Reshaping a nanobody against a RelE/ParE family toxin

The starting design is a 112-residue nanobody that sits against a largely helical face of its target, a bacterial RelE/ParE family toxin from a type II toxin-antitoxin system.

Target sequence: MDAEPPKLQARFYRTARGNEPVREWLKSFPKKDKKRIGEDISTIQFGWPVGYPTCRPLAHGIWEARTHLDDVIAQVYFFVAGDTMYLLHGIIKKTQETPKAAIDLARSRKQEIESELAKLRKRLGDKA

Starting nanobody: EVQLVESGGGLVQAGGSLRLSCVASGIDDDGFWLAWYRQPPGNERDWVATIFDERIYYADSVKGRFTVSRDNAKNTLYLQMNSLEPEDTATYYCWDWLDDIWGQGTLVTVSS

Structure prediction before any mutation:
Amino acid sequence: MDAEPPKLQARFYRTARGNEPVREWLKSFPKKDKKRIGEDISTIQFGWPVGYPTCRPLAHGIWEARTHLDDVIAQVYFFVAGDTMYLLHGIIKKTQETPKAAIDLARSRKQEIESELAKLRKRLGDKA
Amino acid sequence: EVQLVESGGGLVQAGGSLRLSCVASGIDDDGFWLAWYRQPPGNERDWVATIFDERIYYADSVKGRFTVSRDNAKNTLYLQMNSLEPEDTATYYCWDWLDDIWGQGTLVTVSS
């Protein structure tokens, strides 16, 4: 059975300077770990919405994707707008639940992307 | 450094077939996060198909007509295109999602 078409595009948060911290974070892993994280990202892209155990919702429209690596858990924060999931921040969980600092950073990056999307919508509307 | 080179495009009659190739060099991984996109004349790039390791996904417009395969020994991704229609006319691009690297594209023209 062929796979369904993707429900979501996956895009990385990009700083004003053009850096993509989540892409660089993901590239820093060994091949085995990158594959596991990538498989969970693809599951979300092609099967959204996705819940426990892969994803859980957090406050402010942020979602957490969890990938079990051998001894640790990789956590990727994202949000969905339209047909796109935006990858906001990635961490390795060593001891505790998601730290406040990581969620705050993901929220700040989400707000940046939302502002950029609103500007694009206004520009396209102005050209009507 | 990562480079992707597409080939195999050309002129073909409607109903015909072509096989496109994307040769990847400099990839540290096996290139398991690759995709085919196409850009019809005067339009934006459209997603065609994606390969994530062993998983392959197709756009509805090409499902059943196009097949992706991979030759890991040659670091090559293939797009077999059958039952081509004039609407398939486009420049076809290979893309490495993780490295954000695009090939330069190969033109496919399907005449009626």

Every structure and binding outcome here is a computer prediction, and none has been measured. Residues are numbered sequentially along each chain, without an antibody numbering scheme.

In the nanobody's first binding loop, CDR1, Asp29 and Asp30 form salt bridges with target Lys34 and Lys31, while Phe32 and Trp33 rest against the helices. In CDR2, Asp53 pairs with target Lys35, Arg55 hydrogen-bonds to target Glu39 and Thr43, and Tyr57 lies against target Phe46. From CDR3, Trp97 settles among the toxin's hydrophobic Ala10, Phe12, Leu26, Ile41 and Leu87. Each new design is made from, and compared with, the best so far, called the parent sequence.

Does changing both aspartate 99 and aspartate 100 to asparagine improve binding? Yes, predicted binding improves, and both substitutions are kept. Binder position 99 trades its salt bridge with target Lys27 for a hydrogen bond, and position 100 eases away from target Arg23. These contacts do not readily explain the gain.

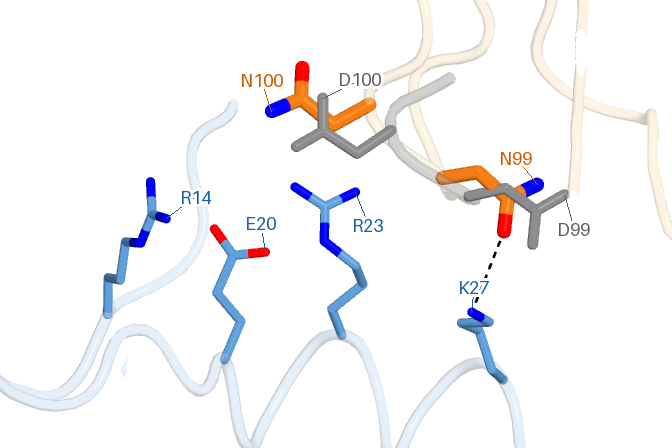
Aspartates 99 and 100 to asparagine near target Arg23 and Lys27, with old side chains gray, new ones orange and target residues blue. In every panel, a dashed line is a polar contact in that particular model; the text counts only contacts that most of the models share.

How would tryptophan 33 to alanine, with arginine 55 to tyrosine, change engagement with the target? It sharply weakens predicted engagement. The parent's Trp33 covers target Gly38, and its Arg55 hydrogen-bonds to target Thr43 and the Glu39 backbone. The new design cannot be placed reliably, and either loss could be responsible.

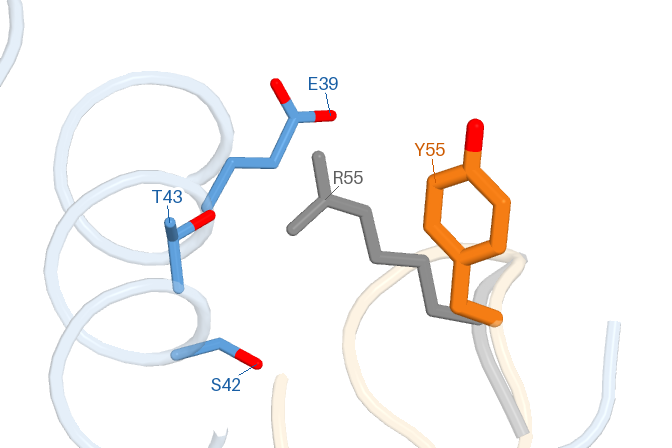
Arginine 55 to tyrosine, overlaid on the earlier pose beside target Glu39, Ser42 and Thr43.

Is tyrosine 57 to arginine bad news for binding? Yes, the prediction is far worse, with no dependable pose. The parent's tyrosine touches target Ala3 and Phe46 and hydrogen-bonds to target Ser42. A flexible, charged chain is probably a poor replacement for that ring.

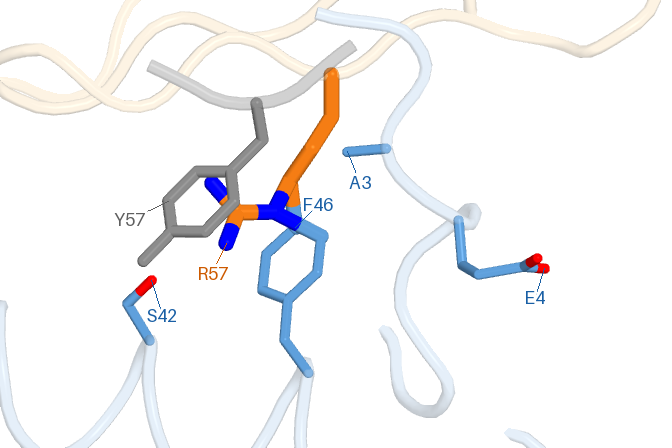
Tyrosine 57 to arginine, with target Ala3, Glu4, Ser42 and Phe46.

Does aspartate 29 to phenylalanine improve on the parent sequence? Yes, modelled binding improves, and the substitution is carried forward. The parent's aspartate only grazes target Lys31, and the phenylalanine finds no lasting partner, so the benefit may be indirect. Binder Thr50 now meets target Phe46 and binder Asp60 meets target Glu4, though Asn99 loses its hydrogen bond to target Lys27.

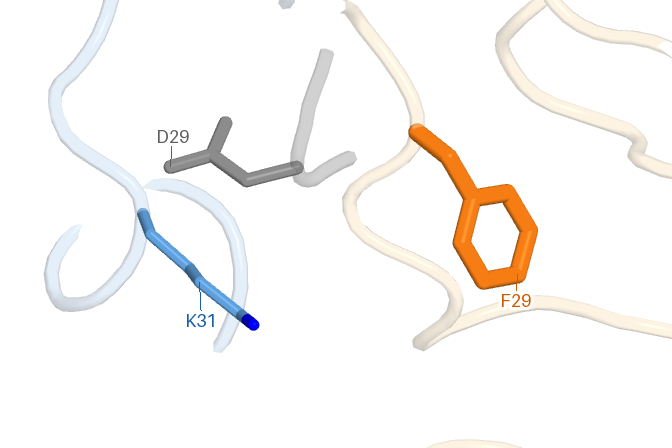
Aspartate 29 to phenylalanine, near target Lys31.

What does aspartate 53 to glycine do to engagement? It greatly weakens it in the prediction. The salt bridge to target Lys35 disappears and the nanobody shifts, taking its Trp47 and Thr50 off target Phe46 and its Phe52 off target Lys35. In this parent, the aspartate seems to help hold the pose.

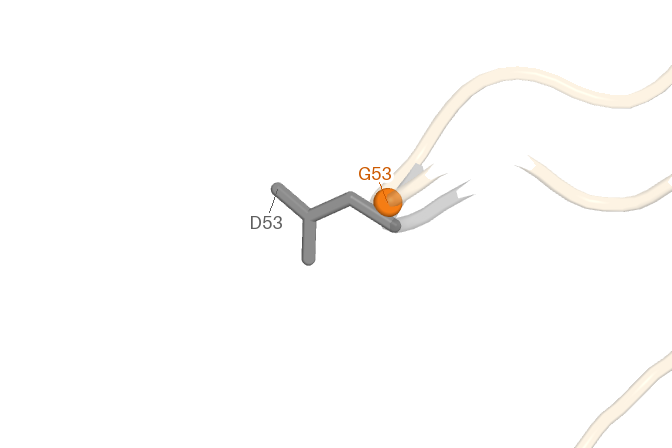
Aspartate 53 to glycine, with the old binder overlaid on the new pose and no target residue close enough to draw.

Does tryptophan 33 to tyrosine hurt binding? Yes, predicted binding falls steeply, and no convincing pose emerges. The parent's tryptophan lies over target Gly38, whose lack of a side chain leaves room for a broad ring. With the present neighbours, a smaller ring may fill that space poorly.

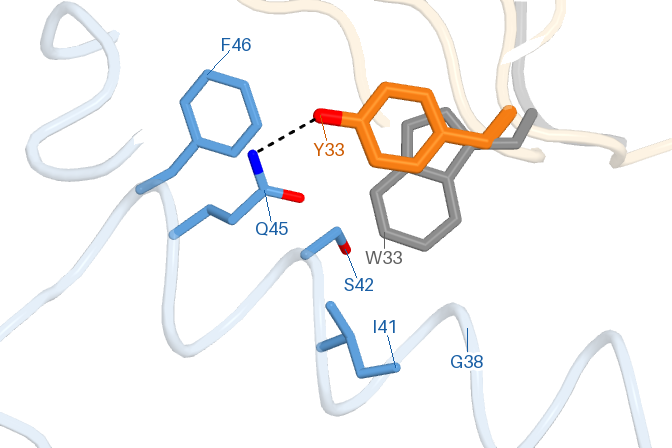
Tryptophan 33 to tyrosine, with target Gly38, Ile41, Ser42, Gln45 and Phe46.

Is binding better with arginine 55 to isoleucine plus tyrosine 57 to arginine? No, computed binding is far worse and the placement is uncertain. Isoleucine cannot make the old arginine's hydrogen bonds to target Glu39, Ser42 and Thr43. Still, removing the ring from target Phe46 has already been costly alone and may be explanation enough.

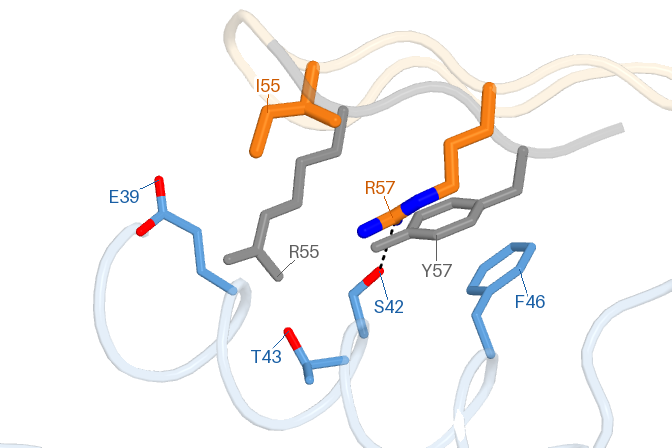
Arginine 55 to isoleucine and tyrosine 57 to arginine, with target Glu39, Ser42, Thr43 and Phe46.

How does tyrosine 57 to arginine fare alone, now that the parent carries Phe29? It again weakens predicted engagement severely, leaving no reliable pose. Lost aromatic packing against target Phe46 remains the likely cause.

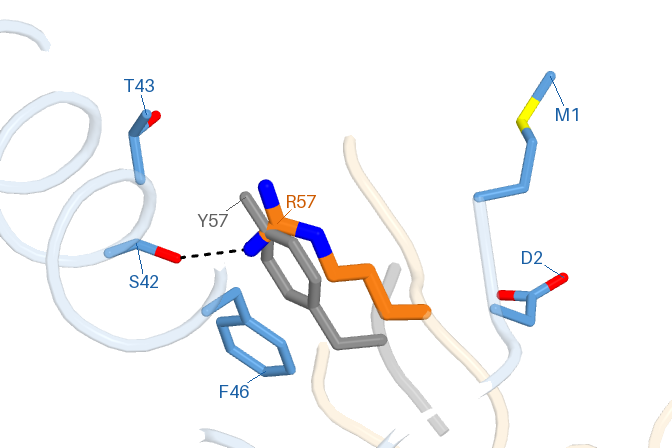
Tyrosine 57 to arginine, near target Ser42, Thr43 and Phe46.

Is it harmful to combine tryptophan 33 to tyrosine with tyrosine 57 to arginine? Yes, the design is predicted to bind far worse and has no settled position. It alters the rings facing target Gly38 and Phe46, and neither substitution rescues the other.

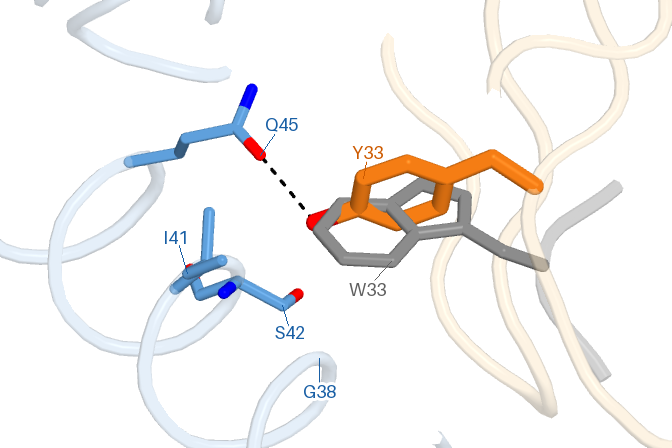
Tryptophan 33 to tyrosine, beside target Gly38, Ile41, Ser42 and Gln45.

Does aspartate 30 to tyrosine, with arginine 55 to phenylalanine, improve binding? No, expected binding drops heavily, without a trustworthy pose. Bulky rings replace an acid beside target Lys31 and a hydrogen-bond donor to target Glu39, Ser42 and Thr43. Their effects cannot be separated.

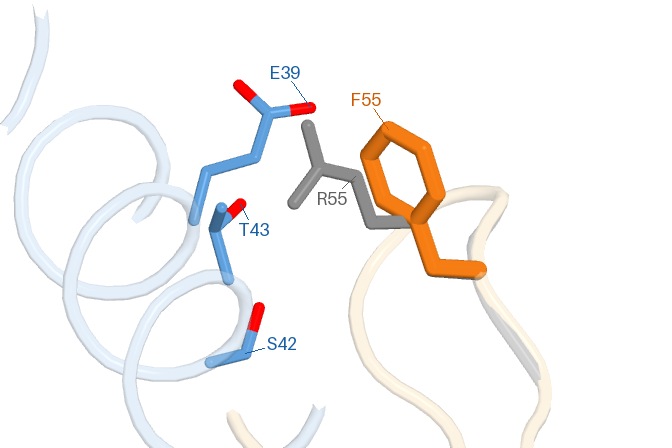
Arginine 55 to phenylalanine, overlaid on the earlier pose near target Glu39, Ser42 and Thr43.

How would tryptophan 33 to aspartate affect engagement? It greatly weakens modelled engagement, and the nanobody cannot be confidently placed. A short, charged side chain probably cannot cover target Gly38 as the ring does, and would be costly to bury.

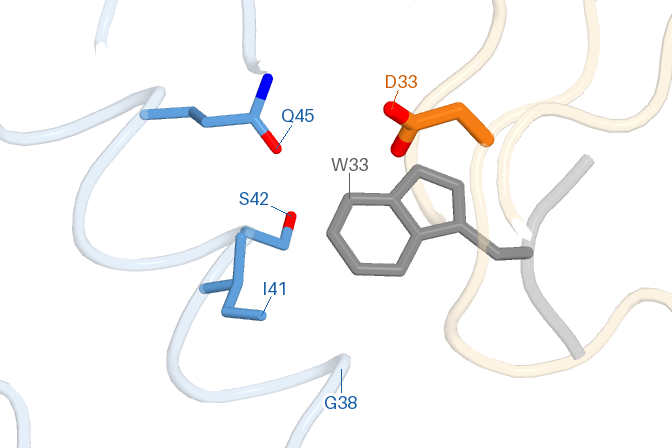
Tryptophan 33 to aspartate, with target Gly38, Ile41, Ser42 and Gln45.

Is tryptophan 33 to tyrosine, together with phenylalanine 52 to valine, bad news? No, it is good news for predicted binding, and both enter the parent sequence. Tyr33 hydrogen-bonds to target Gln45. Val52 keeps the phenylalanine's contacts with target Gly38 and Glu39, and touches Ser42 in place of Lys35. Binder Phe32 also gains packing against target Gly38, and binder Tyr57 against target Ser42. Since Tyr33 alone fares badly, the smaller valine may give it room to settle, although valine is not tested alone.

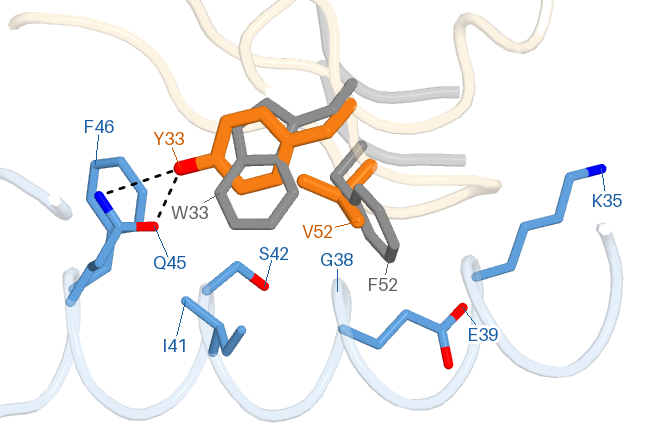
Phenylalanine 52 to valine and tryptophan 33 to tyrosine, with target Lys35, Gly38, Glu39, Ser42 and Gln45.

Does arginine 55 to leucine bind better than the parent? Yes, it is predicted to, and the leucine stays. The hydrogen bonds to target Thr43 and the Glu39 backbone go, while packing against Glu39 remains. Those bonds appear dispensable here, perhaps because a compact nonpolar chain is cheaper to hold in place and strip of water.

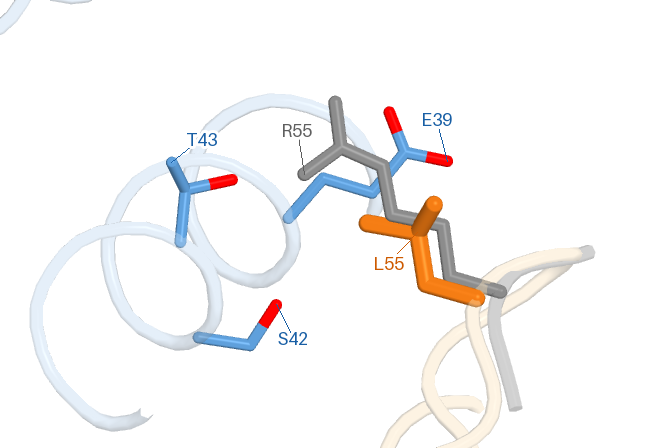
Arginine 55 to leucine, beside target Glu39, Ser42 and Thr43.

What happens with phenylalanine 32 to tyrosine and aspartate 53 to glycine? Predicted engagement is about the same, so the parent sequence stands. Tyr32 keeps the contacts with target Lys34 and Lys35, while Gly53 only brushes the toxin. Binder Glu54 takes over the salt bridge to target Lys35, which may be why losing the aspartate is tolerated this time.

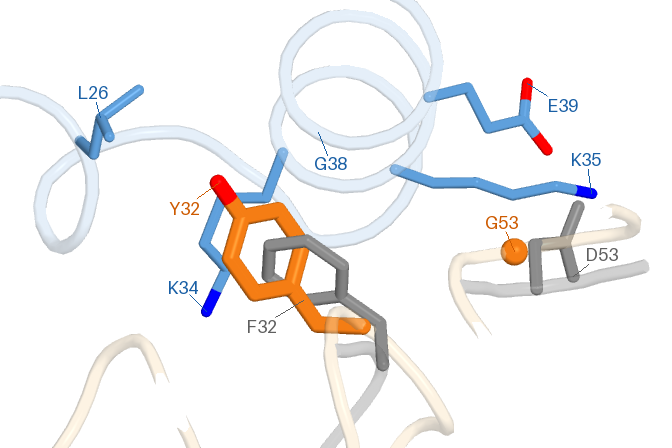
Phenylalanine 32 to tyrosine and aspartate 53 to glycine, with target Leu26, Lys34, Lys35, Gly38 and Glu39.

Does valine 52 to lysine harm binding? Yes, badly, according to a prediction that yields no reliable pose. The valine fits against target Gly38, Glu39 and Ser42. A long, charged chain probably suits that spot poorly, despite the nearby glutamate.

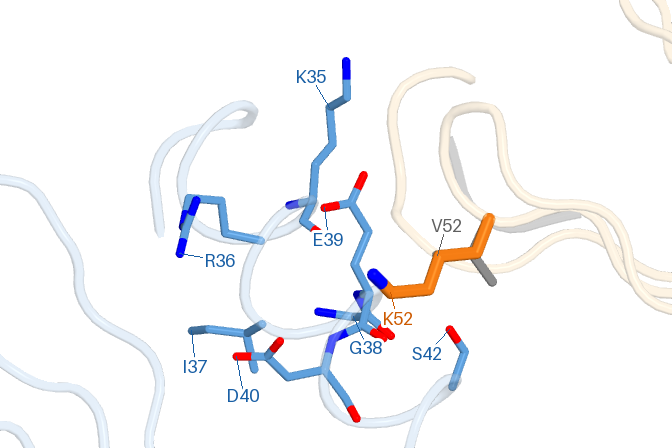
Valine 52 to lysine, overlaid on the earlier pose near target Gly38, Glu39 and Ser42.

Does tyrosine 57 to lysine, with asparagine 99 to aspartate, improve binding? No, computed binding declines sharply. Lys57 still reaches target Phe46 but loses the tyrosine's packing and hydrogen bond with target Ser42. Asp99 regains its salt bridge to target Lys27, while binder Trp97 loses a backbone hydrogen bond to target Arg23. The missing ring is a plausible cause, though the pair leaves that open.

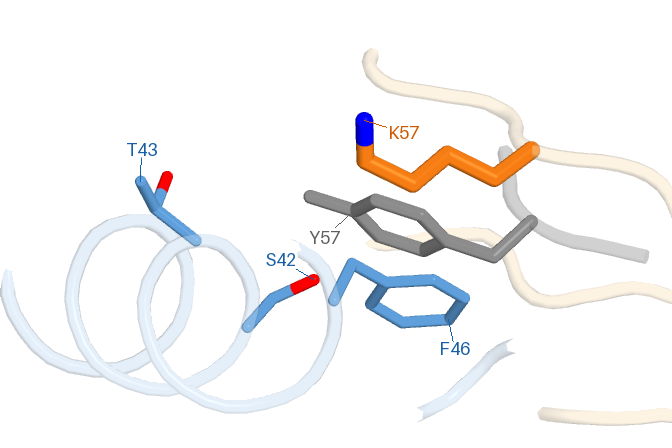
Tyrosine 57 to lysine, with target Ser42, Thr43 and Phe46.

How would returning phenylalanine 29 to aspartate change engagement? It strengthens predicted engagement, and the aspartate is kept. The phenylalanine has no stable contact, whereas Asp29 lies against target Lys31 and Lys34, whose positive charges should suit it. Binder Asn99 also recovers its hydrogen bond to target Lys27, and binder Asp53 no longer presses on the like-charged target Glu39. The preference at position 29 seems to depend on the rest of the interface.

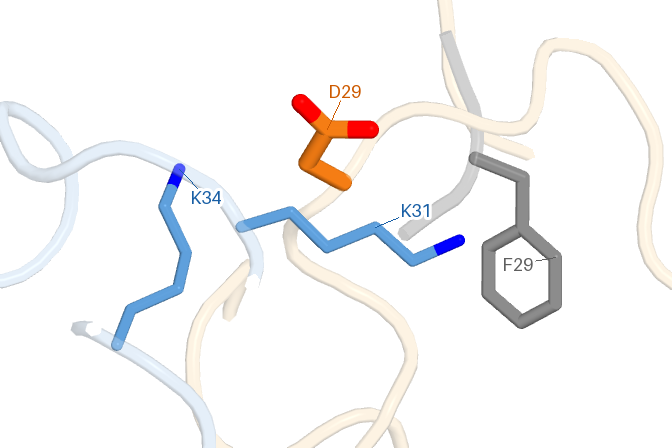
Phenylalanine 29 to aspartate near target Lys31 and Lys34, with the old binder overlaid on the new pose.

This design is the best overall, with a confidently modelled interface and far better predicted binding than the start. It carries tryptophan 33 to tyrosine, phenylalanine 52 to valine, arginine 55 to leucine, and aspartates 99 and 100 to asparagine.

Final nanobody: EVQLVESGGGLVQAGGSLRLSCVASGIDDDGFYLAWYRQPPGNERDWVATIVDELIYYADSVKGRFTVSRDNAKNTLYLQMNSLEPEDTATYYCWDWLNNIWGQGTLVTVSS

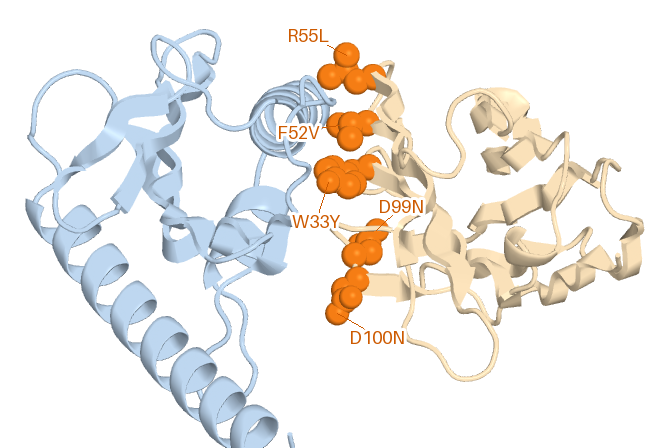
The final complex, with the target pale blue, the binder pale orange and side chains that differ from the start as orange spheres.

Against this toxin, the predictions favor a binder with close nonpolar packing and acidic residues facing the target's lysines. Binder Trp97 occupies the hydrophobic patch around target Phe12, with Leu98 alongside, though neither is varied here. Binder Tyr57, Trp47 and Thr50 gather at target Phe46, and binder aspartates 29, 30 and 53 face target Lys27, Lys31, Lys34 and Lys35.

Along the target helix from Gly38 to Phe46, the favored binder residues are tyrosine at 33 paired with valine at 52, leucine at 55 and tyrosine at 57. In CDR3, a pair of neutral asparagines at 99 and 100 is preferred to two aspartates. The predictions argue against positive charges at 52 or 57, small residues at 33, Tyr33 while Phe52 remains, and removing Asp53 without another acid to meet target Lys35.